The target was a MarR family transcriptional regulator from Halorubraceae, a member of a family of DNA-binding proteins. The site comprised a charged helical surface, neighbouring strands and the loop between those strands. The binder was a helical minibinder of 92 residues.

Target sequence: MYWTSESRAFLSAIHEAGGKATMRDIRHRTDLTEGQRQHQFEKLEDAGYIDVDRVEGLTSNNVAMKMASLTEAAVDDIQRGVLSGKTDYGRRASVDVAELAEDVQTTQQYVSEVLYPRLQELQQLSQRVDELESTS

Starting binder sequence: HLTAAEQVNPLQAIVRRLRAELAAASSPERRRRIKRRIGQQEVVIQRIQVTAALAAGNRKDLDIIEDSIEDAIHEHPDQRPELREIRRMARQ

A model of the two together, with the target as the first chain:
């Protein structure tokens, strides 16, 4: 399976933490934004690469926090070197169109979710983006 | 004279029950109601946690609580104004 750089960073952080990592652990081990981390939690859980639980007891007042645990499928892919980006793509010489479409959607969501909070200073650019979307 | 943990623990138990009910619910209307109830409980829980950690000057706890609030903000759009206020309190 093809992994985006964000998915690789996310899964690598969990692997480095011993196979289980809280949202906080992942924040400290990656450069991913909050929106990217939330997206990867959803994407990778849906794909069967992580199990998501909530853990308590992290503070004196019993904070609950999301935790990701690697599934067997993720561990198997890691052992084949998928996280290094040096995978053998011999039988996957062509790009999987469905995977490419998902990556495009992920990028569009990231732009939307990361850039939107900064829209105050990019209002003129937002109008141009709307114009570009309407030209299809 | 309950500690913050003694106040939060029963509320976390309520949230766990609500999440179990959500997992079993198939009706969109019922699921929306359960999600709203969870969000209401999260606001109460987070307010207690932040208030107690601020009173104790426990910066380490506050940092961890902020990560939990960010997740709650993502999960509960109907509670975002209140959760953002609690996040501002945690950051002071």
């Amino acid at each position: 399976m093809y992994w985006t750089s964000e998915s690789r960073a996310f899964l690598s952080a969990i692997h480095e933490a011993g196979g289980k990592a809280t949202m906080r652990d992942i924040r400290h081990r990656t450069d991913l934004t909050e929106g990217q981390r939330q997206h990867q939690f959803e994407k990778l859980e849906d794909a069967g690469y992580i199990d998501v639980d909530r853990v308590e007891g992290l503070t004196s007042n019993n904070v609950a926090m999301k935790m990701a645990s690697l599934t067997e499928a993720a561990v198997d892919d890691i052992q084949r070197g998928v996280l290094s980006g040096k995978t053998d793509y011999g039988r996957r010489a062509s790009v999987d169109v469905a995977e490419l479409a998902e990556d495009v959607q992920t990028t569009q969501q990231y732009v939307s979710e990361v850039l939107y909070p900064r829209l105050q200073e990019l209002q003129q650019l937002s109008q141009r983006v709307d114009e570009l979307e309407s030209t299809s | 004279h309950l500690t913050a943990a003694e106040q939060v623990n029963p509320l976390q138990a309520i949230v766990r029950r609500l999440r179990a009910e959500l997992a079993a619910a198939s009706s969109p209307e019922r699921r929306r109601r359960i999600k709203r109830r969870i969000g209401q409980q999260e606001v109460v829980i987070q307010r207690i946690q932040v208030t107690a950690a601020l009173a104790a000057g426990n910066r380490k706890d506050l940092d961890i609580i902020e990560d939990s609030i960010e997740d709650a903000i993502h999960e509960h759009p109907d509670q975002r104004p209140e959760l953002r206020e609690i996040r501002r309190m945690a950051r002071q």

At the outset, the binder's third helix ran along the site, with its acidic residues facing target R24, R27, R54 and K66. Its first and second helices met the target loop around N62 and V63. All structures and effects described here were computed, and none was measured. Each design was made from, and compared with, the best one so far, called the parent. Replacements always refer to the binder.

## Positions 8 and 64

Replacing V with N at position 8 and I with Q at position 64 weakened the modelled interaction. Binder V8 had only grazed the target, whereas I64 had rested against target R24 and T59. A polar amide may have suited that spot less well, but the design could not be placed reliably, and the starting binder remained the parent.

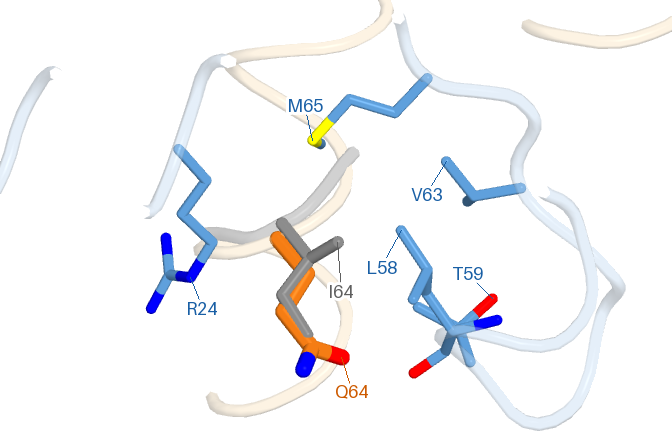
I to Q at position 64, overlaid on the parent's pose near target R24, T59 and V63, with the old side chain gray, the new one orange and target residues blue. Here and below, any dashes link polar atoms that lie close in one sampled model; the text follows the consensus of the predictions, so the two can differ.

## Positions 61, 67 and 75

With D to V at position 61, D to A at position 67 and E to K at position 75, predicted binding was far weaker. Binder D61 had hydrogen-bonded to target S60, D67 had paired with target R24 and R27, and E75 with target R54. No trustworthy pose emerged, but removing acids and adding a positive charge opposite a basic surface was plausibly costly.

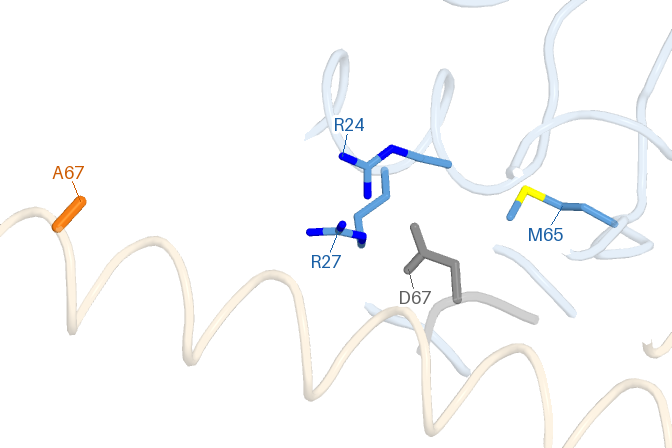
D to A at position 67, overlaid on the parent's pose beside target R24, R27 and M65.

## Positions 70 and 74

The design carrying E to K at position 70 and H to N at position 74 was predicted to bind more weakly. Binder E70 had sat near the like-charged target E34, so lysine might have seemed a natural fit. However, binder H74 also gave up a ring that had touched target Q38 and hydrogen-bonded to target E42. The new pose was too uncertain to explain the loss.

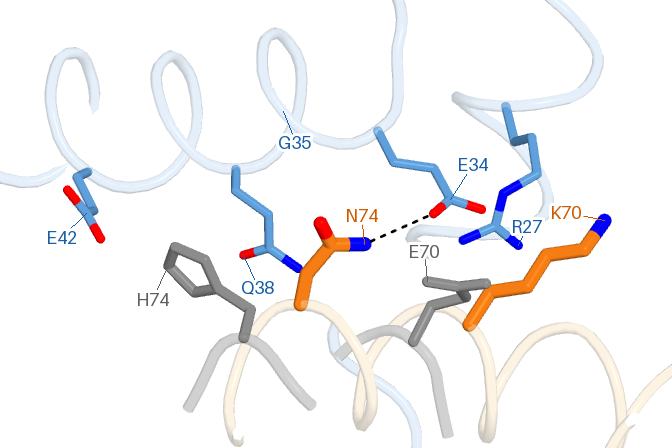
E to K at position 70 and H to N at position 74, near target E34, Q38 and E42.

## Positions 5, 75 and 78

Predicted binding became much stronger after A to K at position 5, E to D at position 75 and D to E at position 78. Binder K5 lay against target N61 and made a backbone hydrogen bond with it. The shorter D75 paired with target K66 as well as R54, while E78 made no lasting contact.

Nearby, binder D71 exchanged its salt bridges for contact with target M23 and a hydrogen bond to the target K66 backbone. The acids appeared to have divided their roles more favourably, although no single replacement could be credited. This design became the parent.

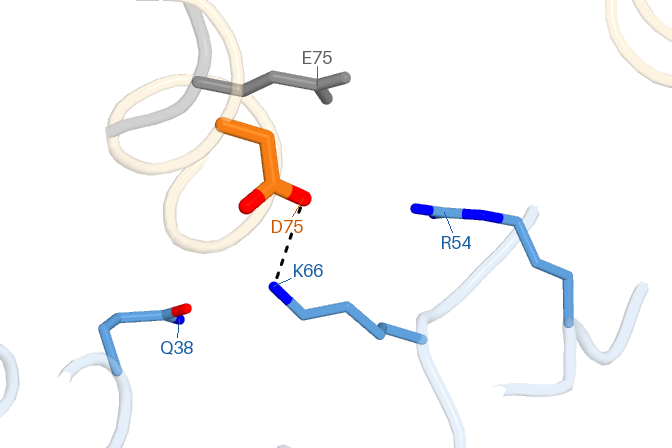
E to D at position 75, with target Q38, R54 and K66.

## Positions 58 and 71

The modelled interaction weakened sharply with N to L at position 58 and D to Q at position 71. The binder adopted a different pose, in which L58 lay against target T107, Y110 and V111, outside the original site. Binder Q71 kept none of the aspartate's contacts. Either losing that anchor or adding a hydrophobic loop residue could have driven the move.

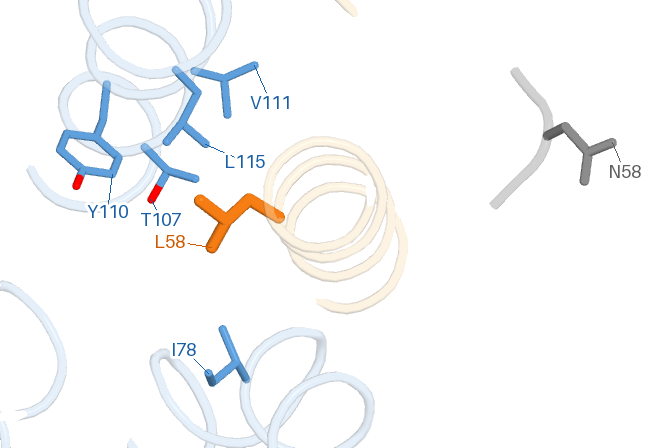
N to L at position 58 near target T107, Y110 and V111, with the parent laid onto the new pose.

## Positions 65 and 71

Combining I to Y at position 65 with D to E at position 71 gave a design predicted to bind far more weakly. Binder Y65 added hydrogen bonds to target T59 and N61, but binder N9 lost its bond to target N62. E71 still reached target K66, yet no longer engaged target M23 or Q38, suggesting that length mattered here even with the charge preserved.

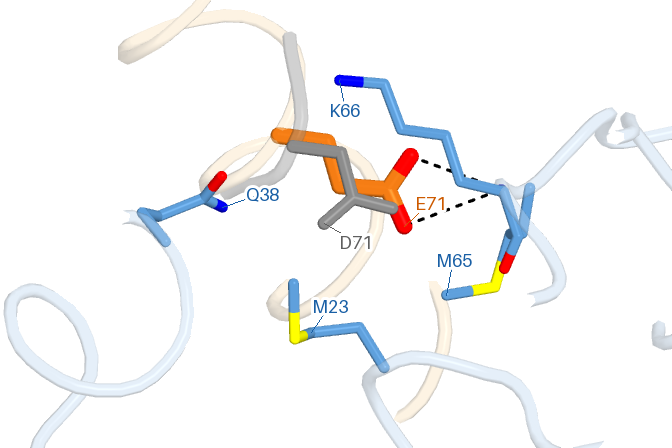
D to E at position 71, among target M23, Q38, M65 and K66.

## Positions 49 and 61

Q to N at position 49, together with D to R at position 61, weakened predicted binding. Both new residues hydrogen-bonded to the backbone of the target loop. In exchange, these positions stopped leaning on target V63 and T59, and binder K5 left target N61. The new polar contacts apparently did not compensate for the disturbed fit.

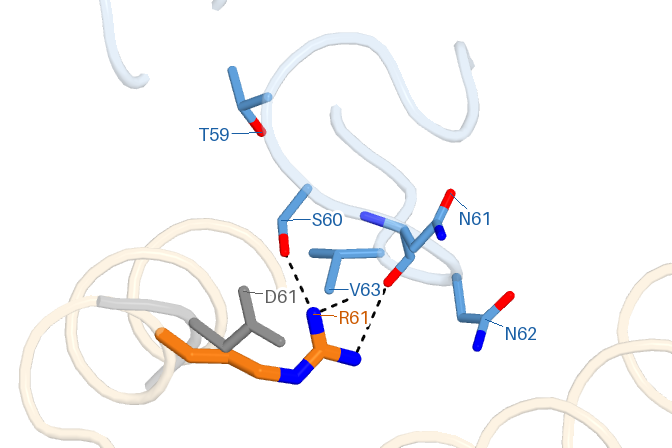
D to R at position 61, beside target T59, S60 and N61.

## Positions 4 and 12

The binder was predicted to bind more weakly with A to Q at position 4 and Q to H at position 12. Binder H12 kept the hydrogen bond to the target N62 backbone and added contact with target E56. However, Q4 only brushed target N61, where alanine had sat closely, and binder K5 lost its hold there. The first helix may have fitted the loop less snugly.

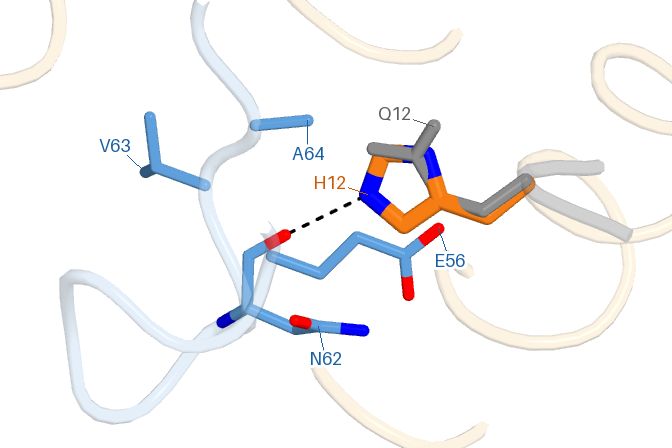
Q to H at position 12, near target E56 and N62.

## Positions 68 and 70

Predicted binding was much weaker with S to W at position 68 and E to N at position 70. The small binder S68 had hydrogen-bonded to the backbone of target A64. Tryptophan instead lay on target V63 and M65, and its bulk may explain why binder D71 lost its bond to the target K66 backbone. Binder N70 lacked the salt bridge to target R37 that E70 made in the parent.

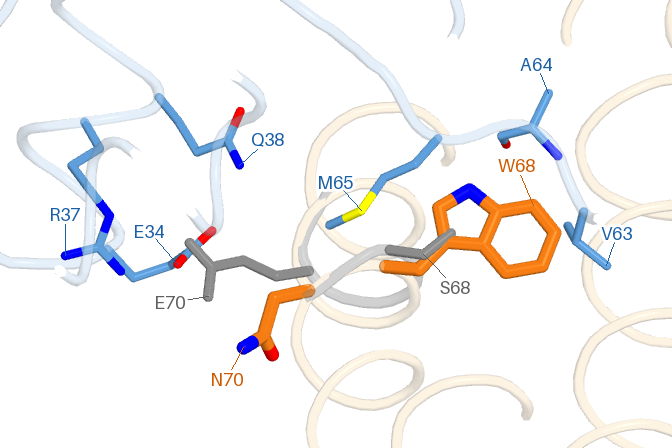
S to W at position 68 and E to N at position 70, with target E34, R37, V63, A64 and M65.

## Positions 61, 63 and 70

D to T at position 61, D to Y at position 63 and E to N at position 70 left the modelled interaction about the same. Hydrogen bonds to target S60 and salt bridges to target R24 and R37 disappeared, while binder Q12 and V15 gained contacts with target R54. The lost contacts were thus either dispensable or offset. Tolerance of N70 here also pointed to W68 as the likelier liability in the preceding design. The parent was retained.

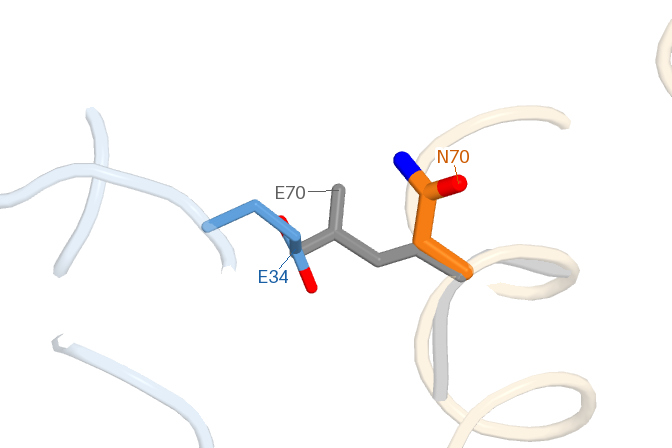
E to N at position 70 beside target E34, with the parent laid onto the new pose.

## Positions 64 and 74

A large drop in predicted binding followed I to S at position 64 and H to Y at position 74. Binder I64 had nestled among target R24, L58 and T59, and H74 had touched target Q38. No dependable pose was obtained. Serine, like glutamine earlier, would offer less nonpolar surface at position 64, but its effect could not be separated from that of tyrosine.

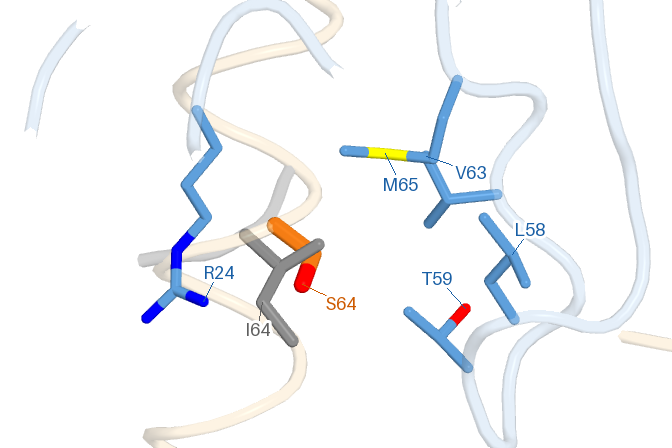
I to S at position 64, near target R24, L58 and T59.

## Positions 71 and 75

Replacing D with N at both position 71 and position 75 made the modelled interaction far weaker, and the binder could not be placed with confidence. Both aspartates had contacted target K66, and D75 had also paired with target R54. Because asparagine is nearly the same size, the result suggested that at least one carboxylate was needed for its charge or its ability to accept hydrogen bonds.

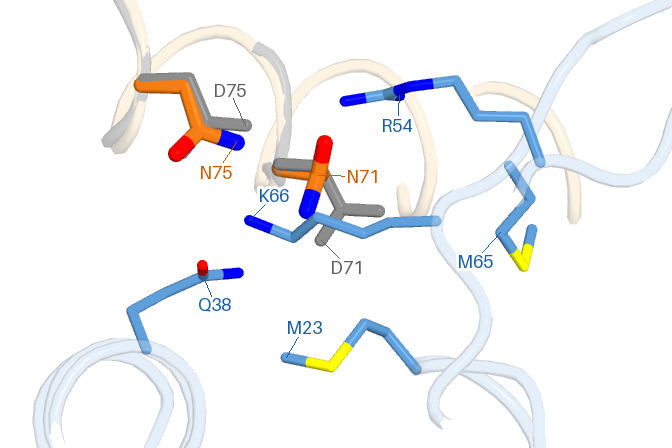
D to N at positions 71 and 75, overlaid on the parent's pose near target Q38, R54 and K66.

## Positions 49 and 65

With Q to I at position 49 and I to P at position 65, the design was predicted to bind more weakly. Binder I49 touched target N61 and V63, but P65 no longer reached target V63. Proline may also have distorted the third helix, consistent with binder D61 losing contact with target T59.

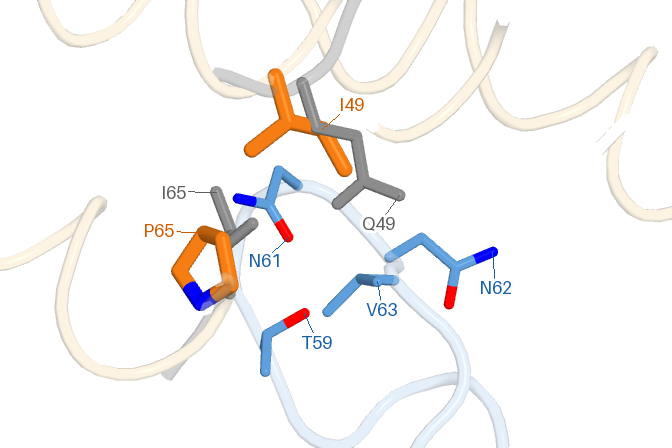
Q to I at position 49 and I to P at position 65, near target N61 and V63.

## Positions 74 and 76

H to Y at position 74 and H to N at position 76 strengthened the modelled interaction. Where histidine had touched only target Q38, the larger ring spread across target E34, G35 and Q38 and hydrogen-bonded to E34. Since target G35 lacks a side chain, it probably left room for the ring. Binder position 76 had no persistent contact before or after.

Tyrosine was therefore the likelier contributor, which implicated S64 in the earlier design containing Y74. Both replacements were carried forward in the new parent.

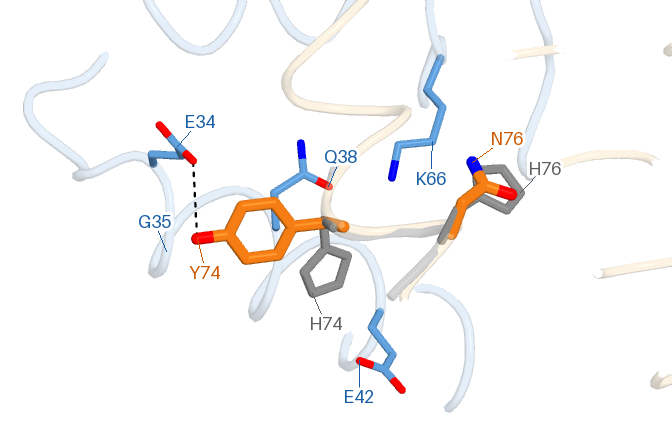
H to Y at position 74 and H to N at position 76, with target E34, G35 and Q38.

## Positions 63 and 74

Predicted binding fell steeply with D to E at position 63 and Y to R at position 74. Binder E63 kept the salt bridge to target R24 but not that to R27. Binder R74 paired with target E42 but left target E34 and G35, and binder E70 lost its bonds to target R37 and Q38. A new ion pair seemed a poor substitute for the ring's broad contact.

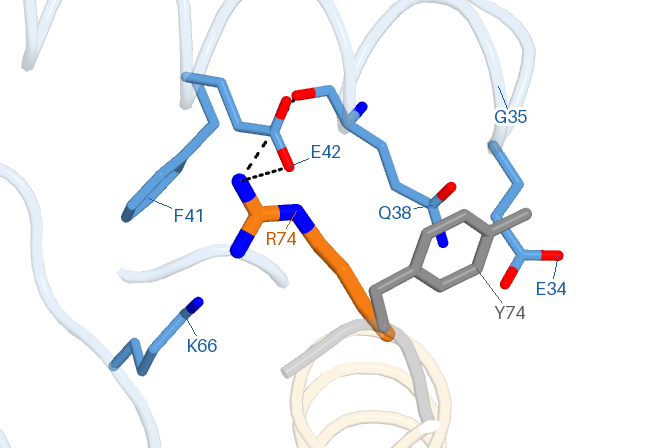
Y to R at position 74, near target E34, G35, Q38 and E42.

## Positions 4 and 67

The design with A to L at position 4 and D to A at position 67 was predicted to bind much more weakly. Binder L4 still touched target N61, and A67 still touched target R24 and M65, but the salt bridges to target R24 and R27 were gone. The pose shifted, and binder Y74 left target E34. Together with the earlier design containing A67, this suggested that the aspartate anchored the helix.

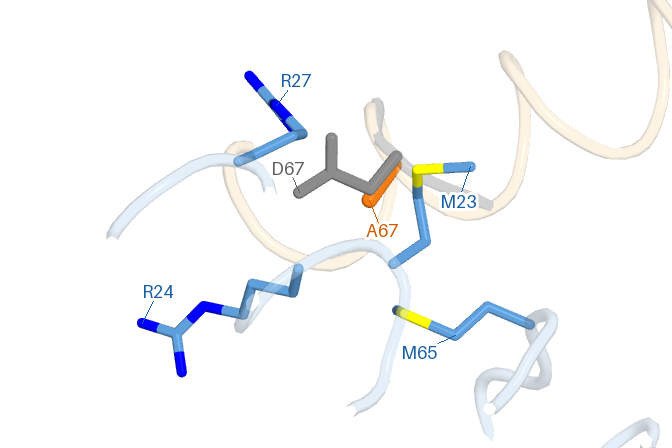
D to A at position 67 near target R24, R27 and M65, with the parent laid onto the new pose.

## Positions 66 and 86

E to D at position 66 and I to V at position 86 made predicted binding stronger. Neither position contacted the target consistently, so direct contacts did not explain the gain. Binder Q12 now engaged target R54 and E56, and binder D67 reached target M23, although Y74 lost its hydrogen bond to target E34. A subtle adjustment of the helices was possible. This design became the parent.

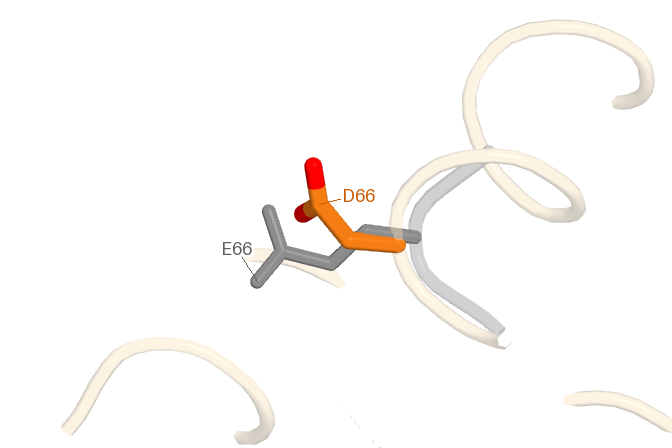
E to D at position 66, with no target residue close enough to be drawn.

## Positions 65 and 75

The modelled interaction became weaker with I to M at position 65 and D to F at position 75. Binder M65 preserved the contact with target V63, whereas F75 lost the salt bridge to target K66 and found no stable partner. The missing charge was the more evident cause, and the parent was kept.

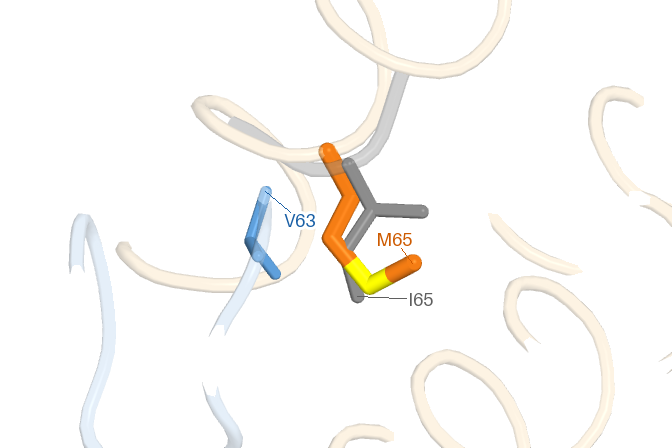
I to M at position 65, beside target V63.

## What the predictions favoured

The best design was the one that introduced D66 and V86, and it also carried K5, Y74, D75, N76 and E78. Its interface was modelled with confidence, and it was predicted to bind far more tightly than the starting binder.

Final binder sequence: HLTAKEQVNPLQAIVRRLRAELAAASSPERRRRIKRRIGQQEVVIQRIQVTAALAAGNRKDLDIIDDSIEDAIYDNPEQRPELREVRRMARQ

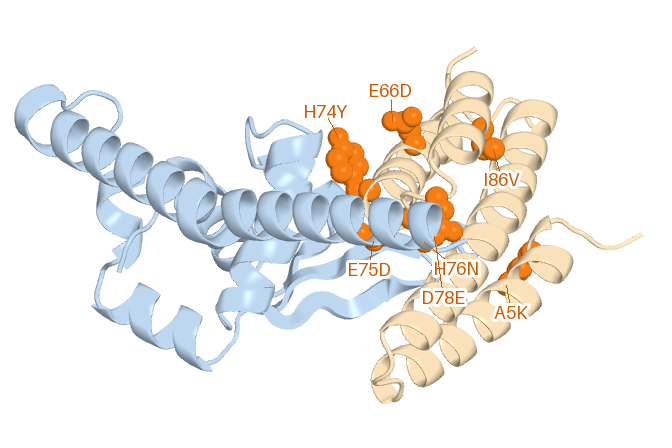
The final complex, with the target pale blue, the binder pale orange and side chains that differ from the start shown as orange spheres.

Because replacements were always combined, preferences at individual positions remained inferences. The predictions favoured short acids along the binder's third helix: D67 against target R24 and R27, D71 against target Q38 and the K66 backbone, and D75 against the K66 side chain. Between them, they favoured nonpolar I64 on target R24 and T59, I65 on target V63, and a small hydrogen-bonding S68 at the target A64 backbone. Tyrosine at binder position 74 suited the surface around target G35. At the target loop, the favoured arrangement kept binder A4 small and used N9, Q12 and Q49 for hydrogen bonds.

Binder positions 61, 63 and 70 tolerated some neutral residues. The changes to avoid, judging from the designs with weaker predicted binding, were removing the acids at binder positions 67, 71 or 75, lengthening the side chain at 71, making 64 polar, placing bulky rings at 65 or 68, putting proline in the third helix, and giving up the aromatic ring at 74.